# Shaping a minibinder for flagellar FliJ

A phenylalanine is the lone aromatic residue in a mostly helical site on the flagellar protein FliJ from Dethiobacter. That site is the target of a 67-residue, two-helix minibinder. All structures and binding effects here are inferred by computation, not observed in experiments.

Target sequence: MYSFPLQKVLDYRKNREDEEQRRLSQAAREAEDARAALVSLRDDLFKLQEDVLLCQSGQIDVQRALLTCDYTVLLAGRIKEGEQTAARSEDRLREQLLLTEKSWQERKVMDTLREKGEARFLYRLNQAEQRENDEMARFICQQRKRQD

Starting binder: MSEEELEEVLEEAREYLEEAHPYLKKLRKLLRDEDADSDEIFETAIEFAAAFWEWVEVVQEAKEEEE

Structure prediction before any mutation:
């Protein structure tokens, strides 16, 4: 039965919090994807170095060796770029965490105000019931005295 | 090309490969280390590639002489 005067503000803040949480989930996925891509690049370069070891042991294919050398440098450069991409994604995630926390705090303020208002309402209602009960007890006590 | 000349070329190629080997080992170790600095990976890859390129040049020259 309690009607919160700022319910529309609370509803608005809940909607904003939900939107920021969706943005947080997306930023987290992007950071995870960037990190996974970096791991994959490191694996690719590791496997490429295995091919270098095999070139040493058999018929020497000069063209393959040249391509392997070039690709080693290329992959190493891509790893460096991947770290920069991961760092930027992690910065965006950090920024989104702050925005999401702020929206949670703003909603929590309204929730706390609603909870306090509801508690005051219930307290006043309980006091009214207590007075009514006290009056009924007094009436019952007076009835017993008259019978006696 | 005489056998002596061939052996000298092969020894030169072997020496360049031995110069590249420490960088190859370092690079593979860094790639397995999740905390490895990507700048160190890049620099090690460049040092490996430079040493390995010398080996390729000697081998390519010897192969072209065999035409």

Each design is made from, and compared with, the best so far, called the working design. Replacements are always in the binder.

1. H21N replaces a histidine in the first helix that has no steady target contact. The result is predicted to be a tighter binder than the starting design. Asn21 only grazes the target's Gln56, so the contacts do little to explain the gain. H21N enters the working design.

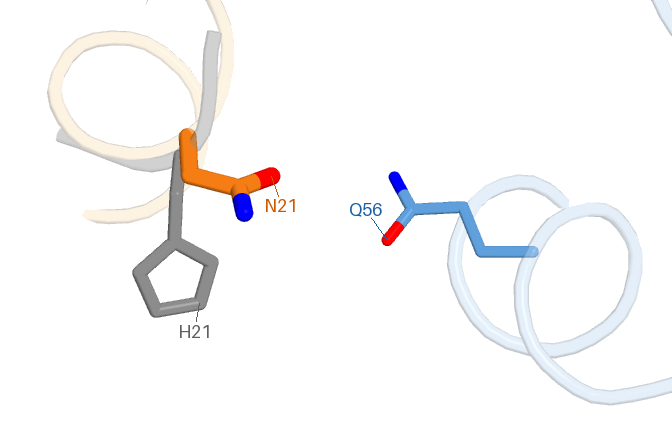
H21N beside the target's Gln56, with the old side chain gray, the new one orange and the target residue blue. These views use one predicted model apiece and draw its polar contacts as dashes; some don't hold up in repeat predictions, and the text doesn't count them.

2. R28F replaces an arginine lying against the target's Phe46 and Gln49. The change is predicted to make binding worse and is dropped. Phe28 keeps both neighbors and adds the target's Glu50 and Leu53, but binder Phe52 leaves target Ala65. A rigid ring here may shift the fit elsewhere.

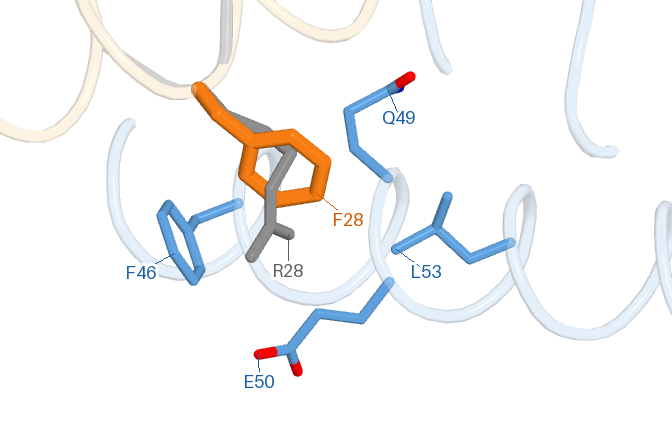
R28F with the target's Phe46, Gln49, Glu50 and Leu53.

3. V56R replaces a second-helix valine that touches the target's Leu66. With it, the predicted hold loosens greatly. No reliable binding arrangement emerges, plausibly because a long, charged side chain cannot settle against this nonpolar patch. Val56 stays.

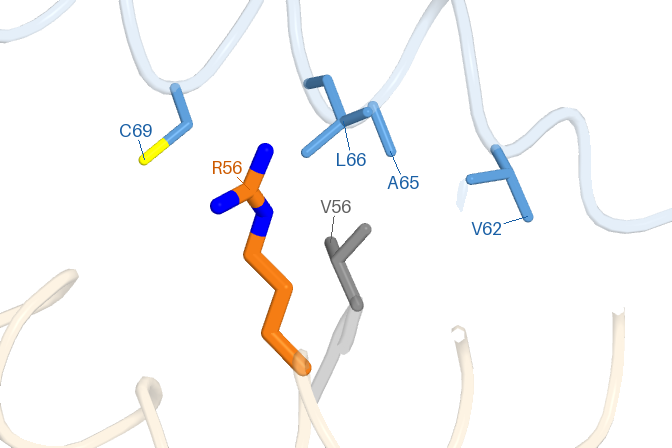
V56R, laid onto the earlier pose, with the target's Val62, Ala65, Leu66 and Cys69.

4. L24I/L31F changes two first-helix leucines: Leu24 meets the target's Gln49 and Leu53, and Leu31 its Arg42, Leu45 and Phe46. The resulting design is modelled as a far looser binder and is set aside. It cannot be placed confidently on the target. Either isoleucine's branching near the backbone or phenylalanine's bulk could spoil the fit.

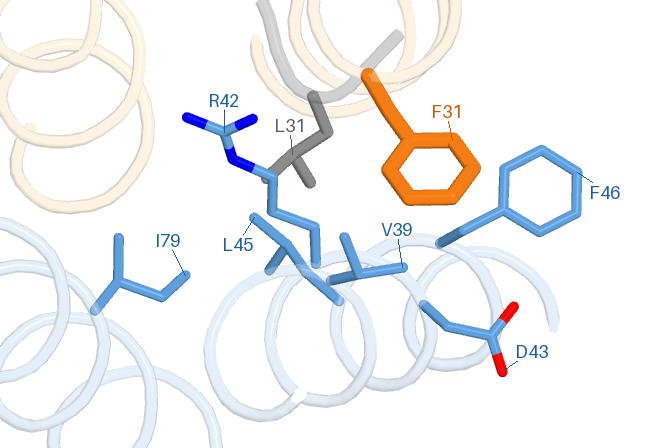
L31F among target residues including Arg42, Leu45 and Phe46.

5. R28W/S38F/W55M alters both helices, where Arg28 touches the target's Phe46 and Gln49, Ser38 its Glu83, and Trp55 its Ile60. Together these make predicted binding far worse, and none is kept. The model finds no convincing complex. Two added rings might crowd one end while a lost ring weakens the other, but their effects cannot be separated.

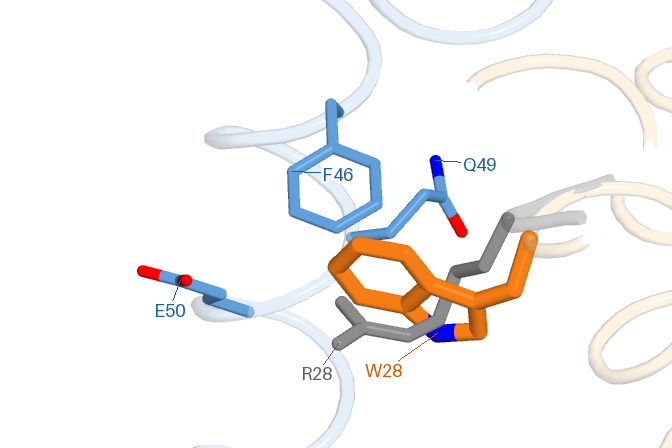
R28W, laid onto the earlier pose, with the target's Phe46, Gln49 and Glu50.

6. K63Q replaces a lysine late in the second helix that brushes the target's Ile60 and Val62. The computed hold is about unchanged. Gln63 hydrogen bonds to the backbone of that isoleucine, perhaps merely replacing a bond to water. The working design keeps lysine.

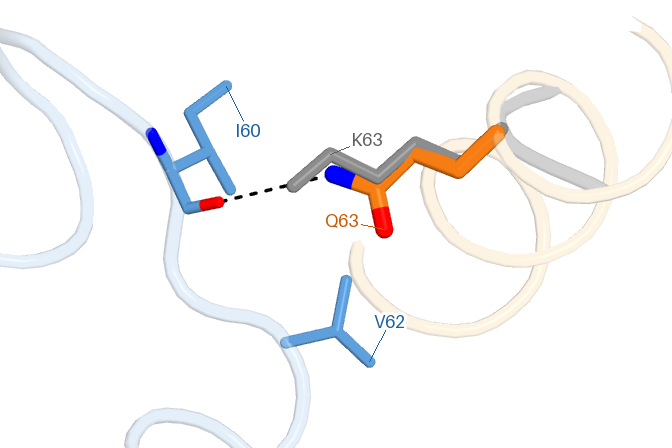
K63Q with the target's Ile60 and Val62.

7. E34L/D39S removes two acids: Glu34 in the binder's loop skims the target's Arg42, and Asp39 forms a salt bridge with target Lys80. This design is expected to be a much looser binder and is discarded. Leu34 still skims the arginine, but Ser39 hardly reaches the lysine, and binder Trp55 and Val59 lose target Ile60. The broken charge pair is a likely cause, though it is not tested alone.

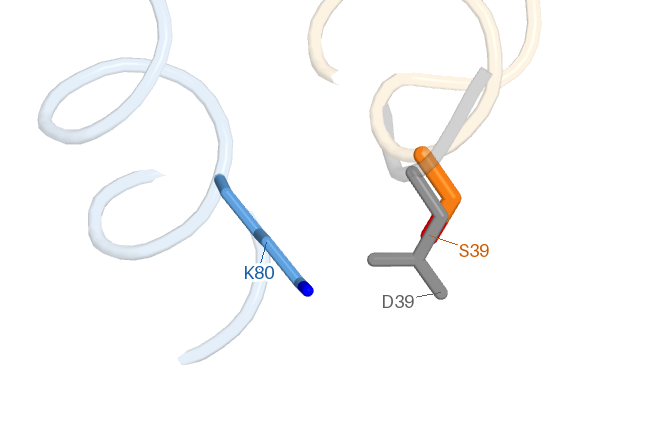
D39S with the target's Lys80.

8. F48Y adds a hydroxyl to a second-helix ring resting on the target's Val52 and Thr72. It makes modelled binding far worse, so Phe48 stays. Tyr48 makes only glancing contact with the target's Val52 and Cys69, and binder Phe52 and Val59 each lose a partner. The hydroxyl probably fits poorly in these largely nonpolar surroundings.

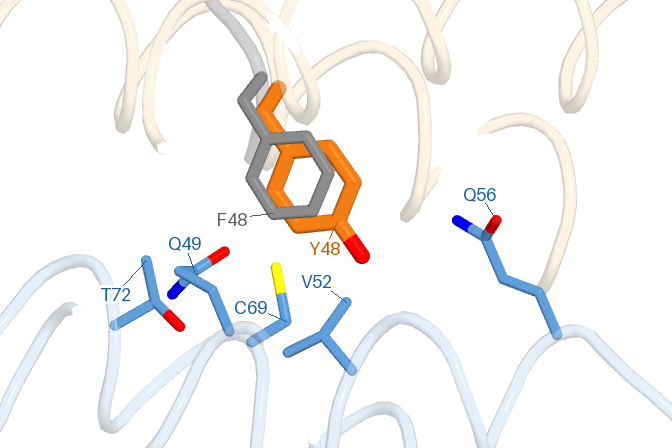
F48Y with target residues including Val52, Cys69 and Thr72.

9. L24W/F42L enlarges Leu24, beside the target's Gln49 and Leu53, and shrinks Phe42, beside its Ala76, Gly77 and Lys80. With this pair, the predicted hold tightens, and both are carried forward. Trp24 keeps the old partners, adds target Val52 and hydrogen bonds to the backbone of target Gln49, while Leu42 retains only the alanine. Binder Phe52 and Trp55 gain target Cys55, though packing on target Ile60 recedes. Tryptophan's broad ring and NH donor may drive the gain, but either replacement could contribute.

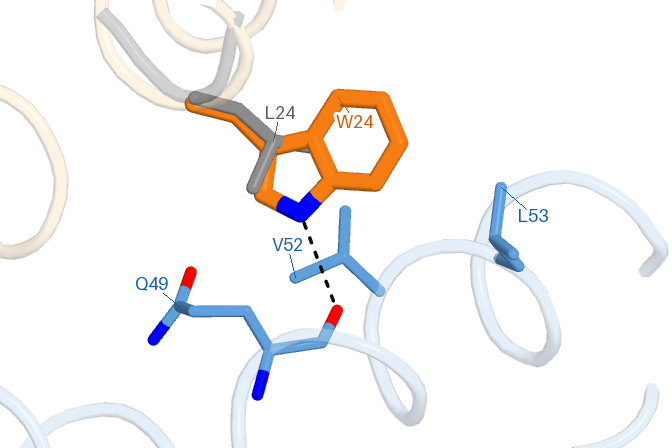
L24W with the target's Gln49, Val52 and Leu53.

10. E3P replaces a glutamate near the binder's N terminus with no lasting target contact. The result is predicted to be about as tight a binder as the working design. Pro3 also stays off the target, and proline is often tolerated in a helix's first turn. It is not adopted.

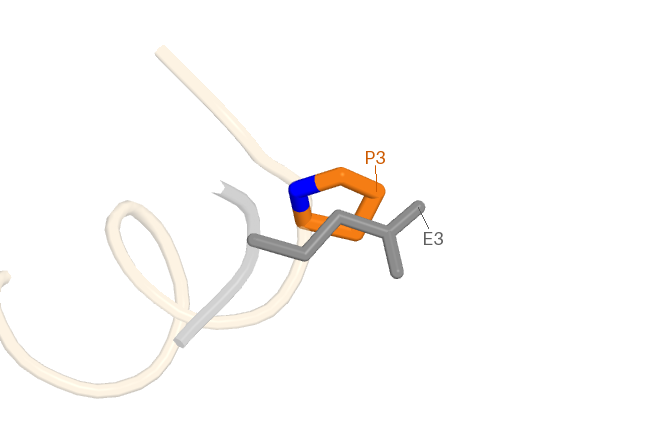
E3P, with the old binder laid onto the new pose and no target residue close enough to draw.

11. L17S replaces a first-helix leucine that leans on the target's Gln56. It makes computed binding far worse, and leucine stays. Ser17 hydrogen bonds to that glutamine, while binder Phe52 and Trp55 move from target Cys55 toward it. The new bond apparently cannot make up for leucine's packing, and serine also favors helices less.

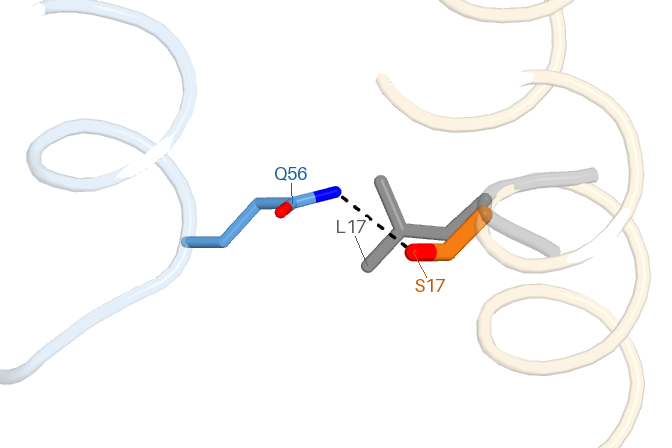
L17S with the target's Gln56.

12. L42P/F52L changes Leu42, which touches the target's Ala76, and Phe52, which spans its Cys55, Ala65 and Cys69. The modelled hold loosens sharply, and neither is kept. Pro42 still meets the alanine, Leu52 trades target Ala65 for Thr68, and binder Trp24 loses its hydrogen bond. Proline may distort the second helix, and leucine may fill the ring's space poorly.

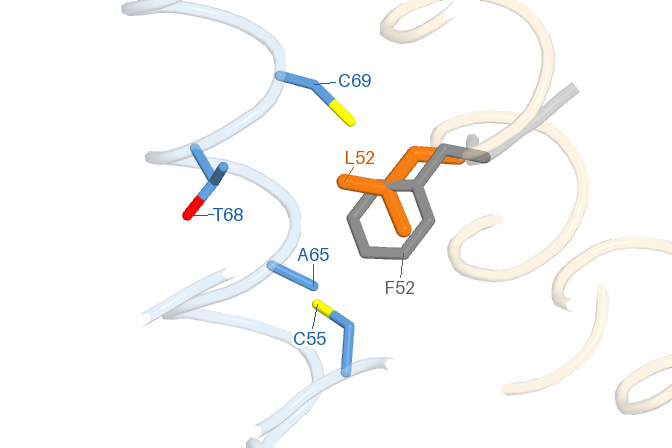
F52L with the target's Cys55, Ala65, Thr68 and Cys69.

13. D39E/W55I lengthens the acid paired with the target's Lys80 and removes a ring lying on its Cys55. This design is predicted to be a far looser binder and is dropped. Without a dependable model of the complex, a misaligned salt bridge and lost aromatic packing both remain possible explanations.

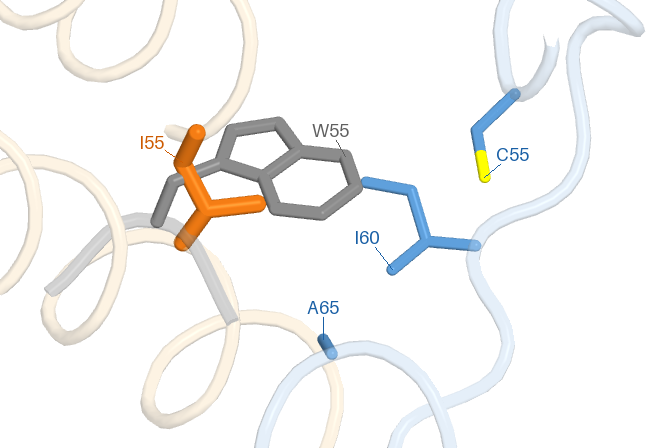
W55I with the target's Cys55, Ile60 and Ala65.

14. R28L/E47R/V56A changes Arg28, next to the target's Phe46; Glu47, which lacks a steady partner; and Val56, next to the target's Ala65 and Leu66. The trio makes predicted binding better and joins the working design. Leu28 covers the target's Phe46 and Gln49, Arg47 stays off the interface, and Ala56 keeps target Leu66. Binder Ala49 gains target Cys69, while binder Trp24 trades target Leu53 for Leu48 and loses its hydrogen bond. Smaller nonpolar side chains may let the helices settle more snugly, though no single replacement can claim the credit.

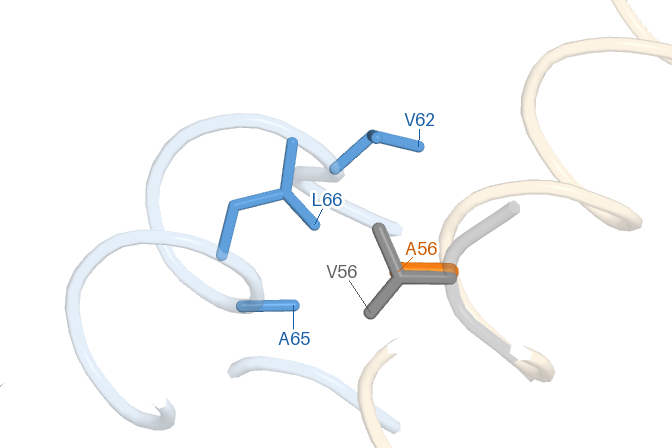
V56A with the target's Val62, Ala65 and Leu66.

15. L17F/V59A enlarges the leucine against the target's Gln56 and trims the valine against its Ile60 and Val62. The expected hold loosens greatly, so both are rejected. Phe17 still meets the glutamine, but Ala59 scarcely reaches target Val62, and binder Phe52 loses target Val52 and Gln56. Lost packing at position 59, extra bulk at 17, or both may be responsible.

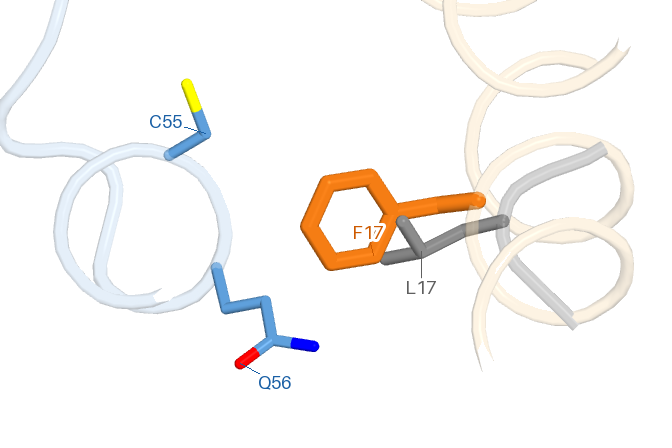
L17F with the target's Cys55 and Gln56.

16. V9A/K63Q changes Val9, which has no steady target contact, and Lys63, now hydrogen bonded to the backbone of the target's Ile60. The result is modelled as about as tight a binder as the working design. Ala9 stays clear of the target and Gln63 makes the same backbone contact, which probably explains the tie. Neither is adopted.

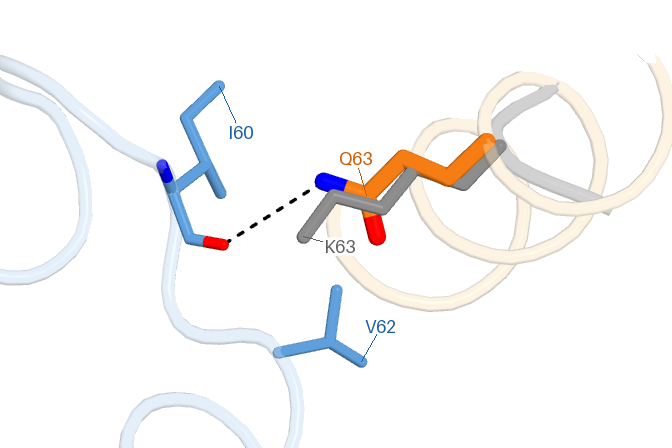
K63Q beside the target's Ile60 and Val62.

The best design overall carries H21N/L24W/R28L/F42L/E47R/V56A. It is predicted to bind far better than the start, with a confidently modelled interface.

Final binder: MSEEELEEVLEEAREYLEEANPYWKKLLKLLRDEDADSDEILETAIRFAAAFWEWAEVVQEAKEEEE

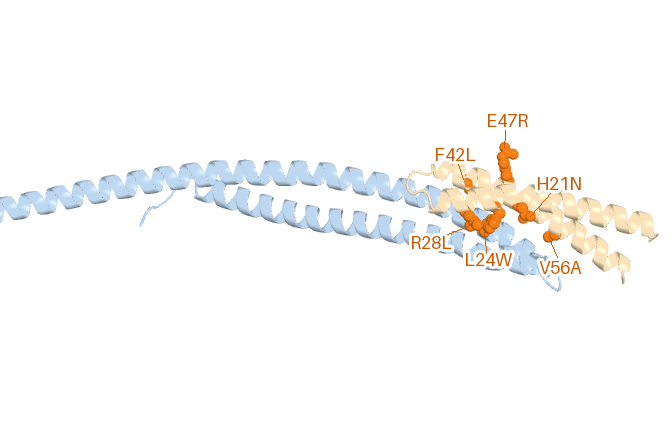
The final complex, with the target pale blue, the binder pale orange and side chains that differ from the start as orange spheres.

Against FliJ, the predictions favor a long nonpolar face with carefully sized side chains. On the binder's first helix, that means Leu17 against target Gln56, Trp24 across target Leu48, Gln49 and Val52, and leucines at 28 and 31 around target Phe46. Asparagine is preferred to histidine at 21, for unclear reasons.

On the second helix, they favor aromatic Phe48, Phe52 and Trp55, with Phe52 reaching across the target's Val52, Cys55, Gln56, Ala65 and Cys69. A small nonpolar residue suits position 56, and Val59 covers the target's Ile60 and Val62. Polar contacts secure the other end, where binder Asp39 pairs with target Lys80 and the binder's backbone hydrogen bonds to target Arg42.

The predictions disfavor serine at 17, aromatic rings at 28, tyrosine at 48 and arginine at 56. Less certainly, because they come only in combinations, they also disfavor proline at 42, replacing Asp39, and shrinking positions 52, 55 or 59. An added contact or hydrogen bond seems to help little if the surrounding packing suffers.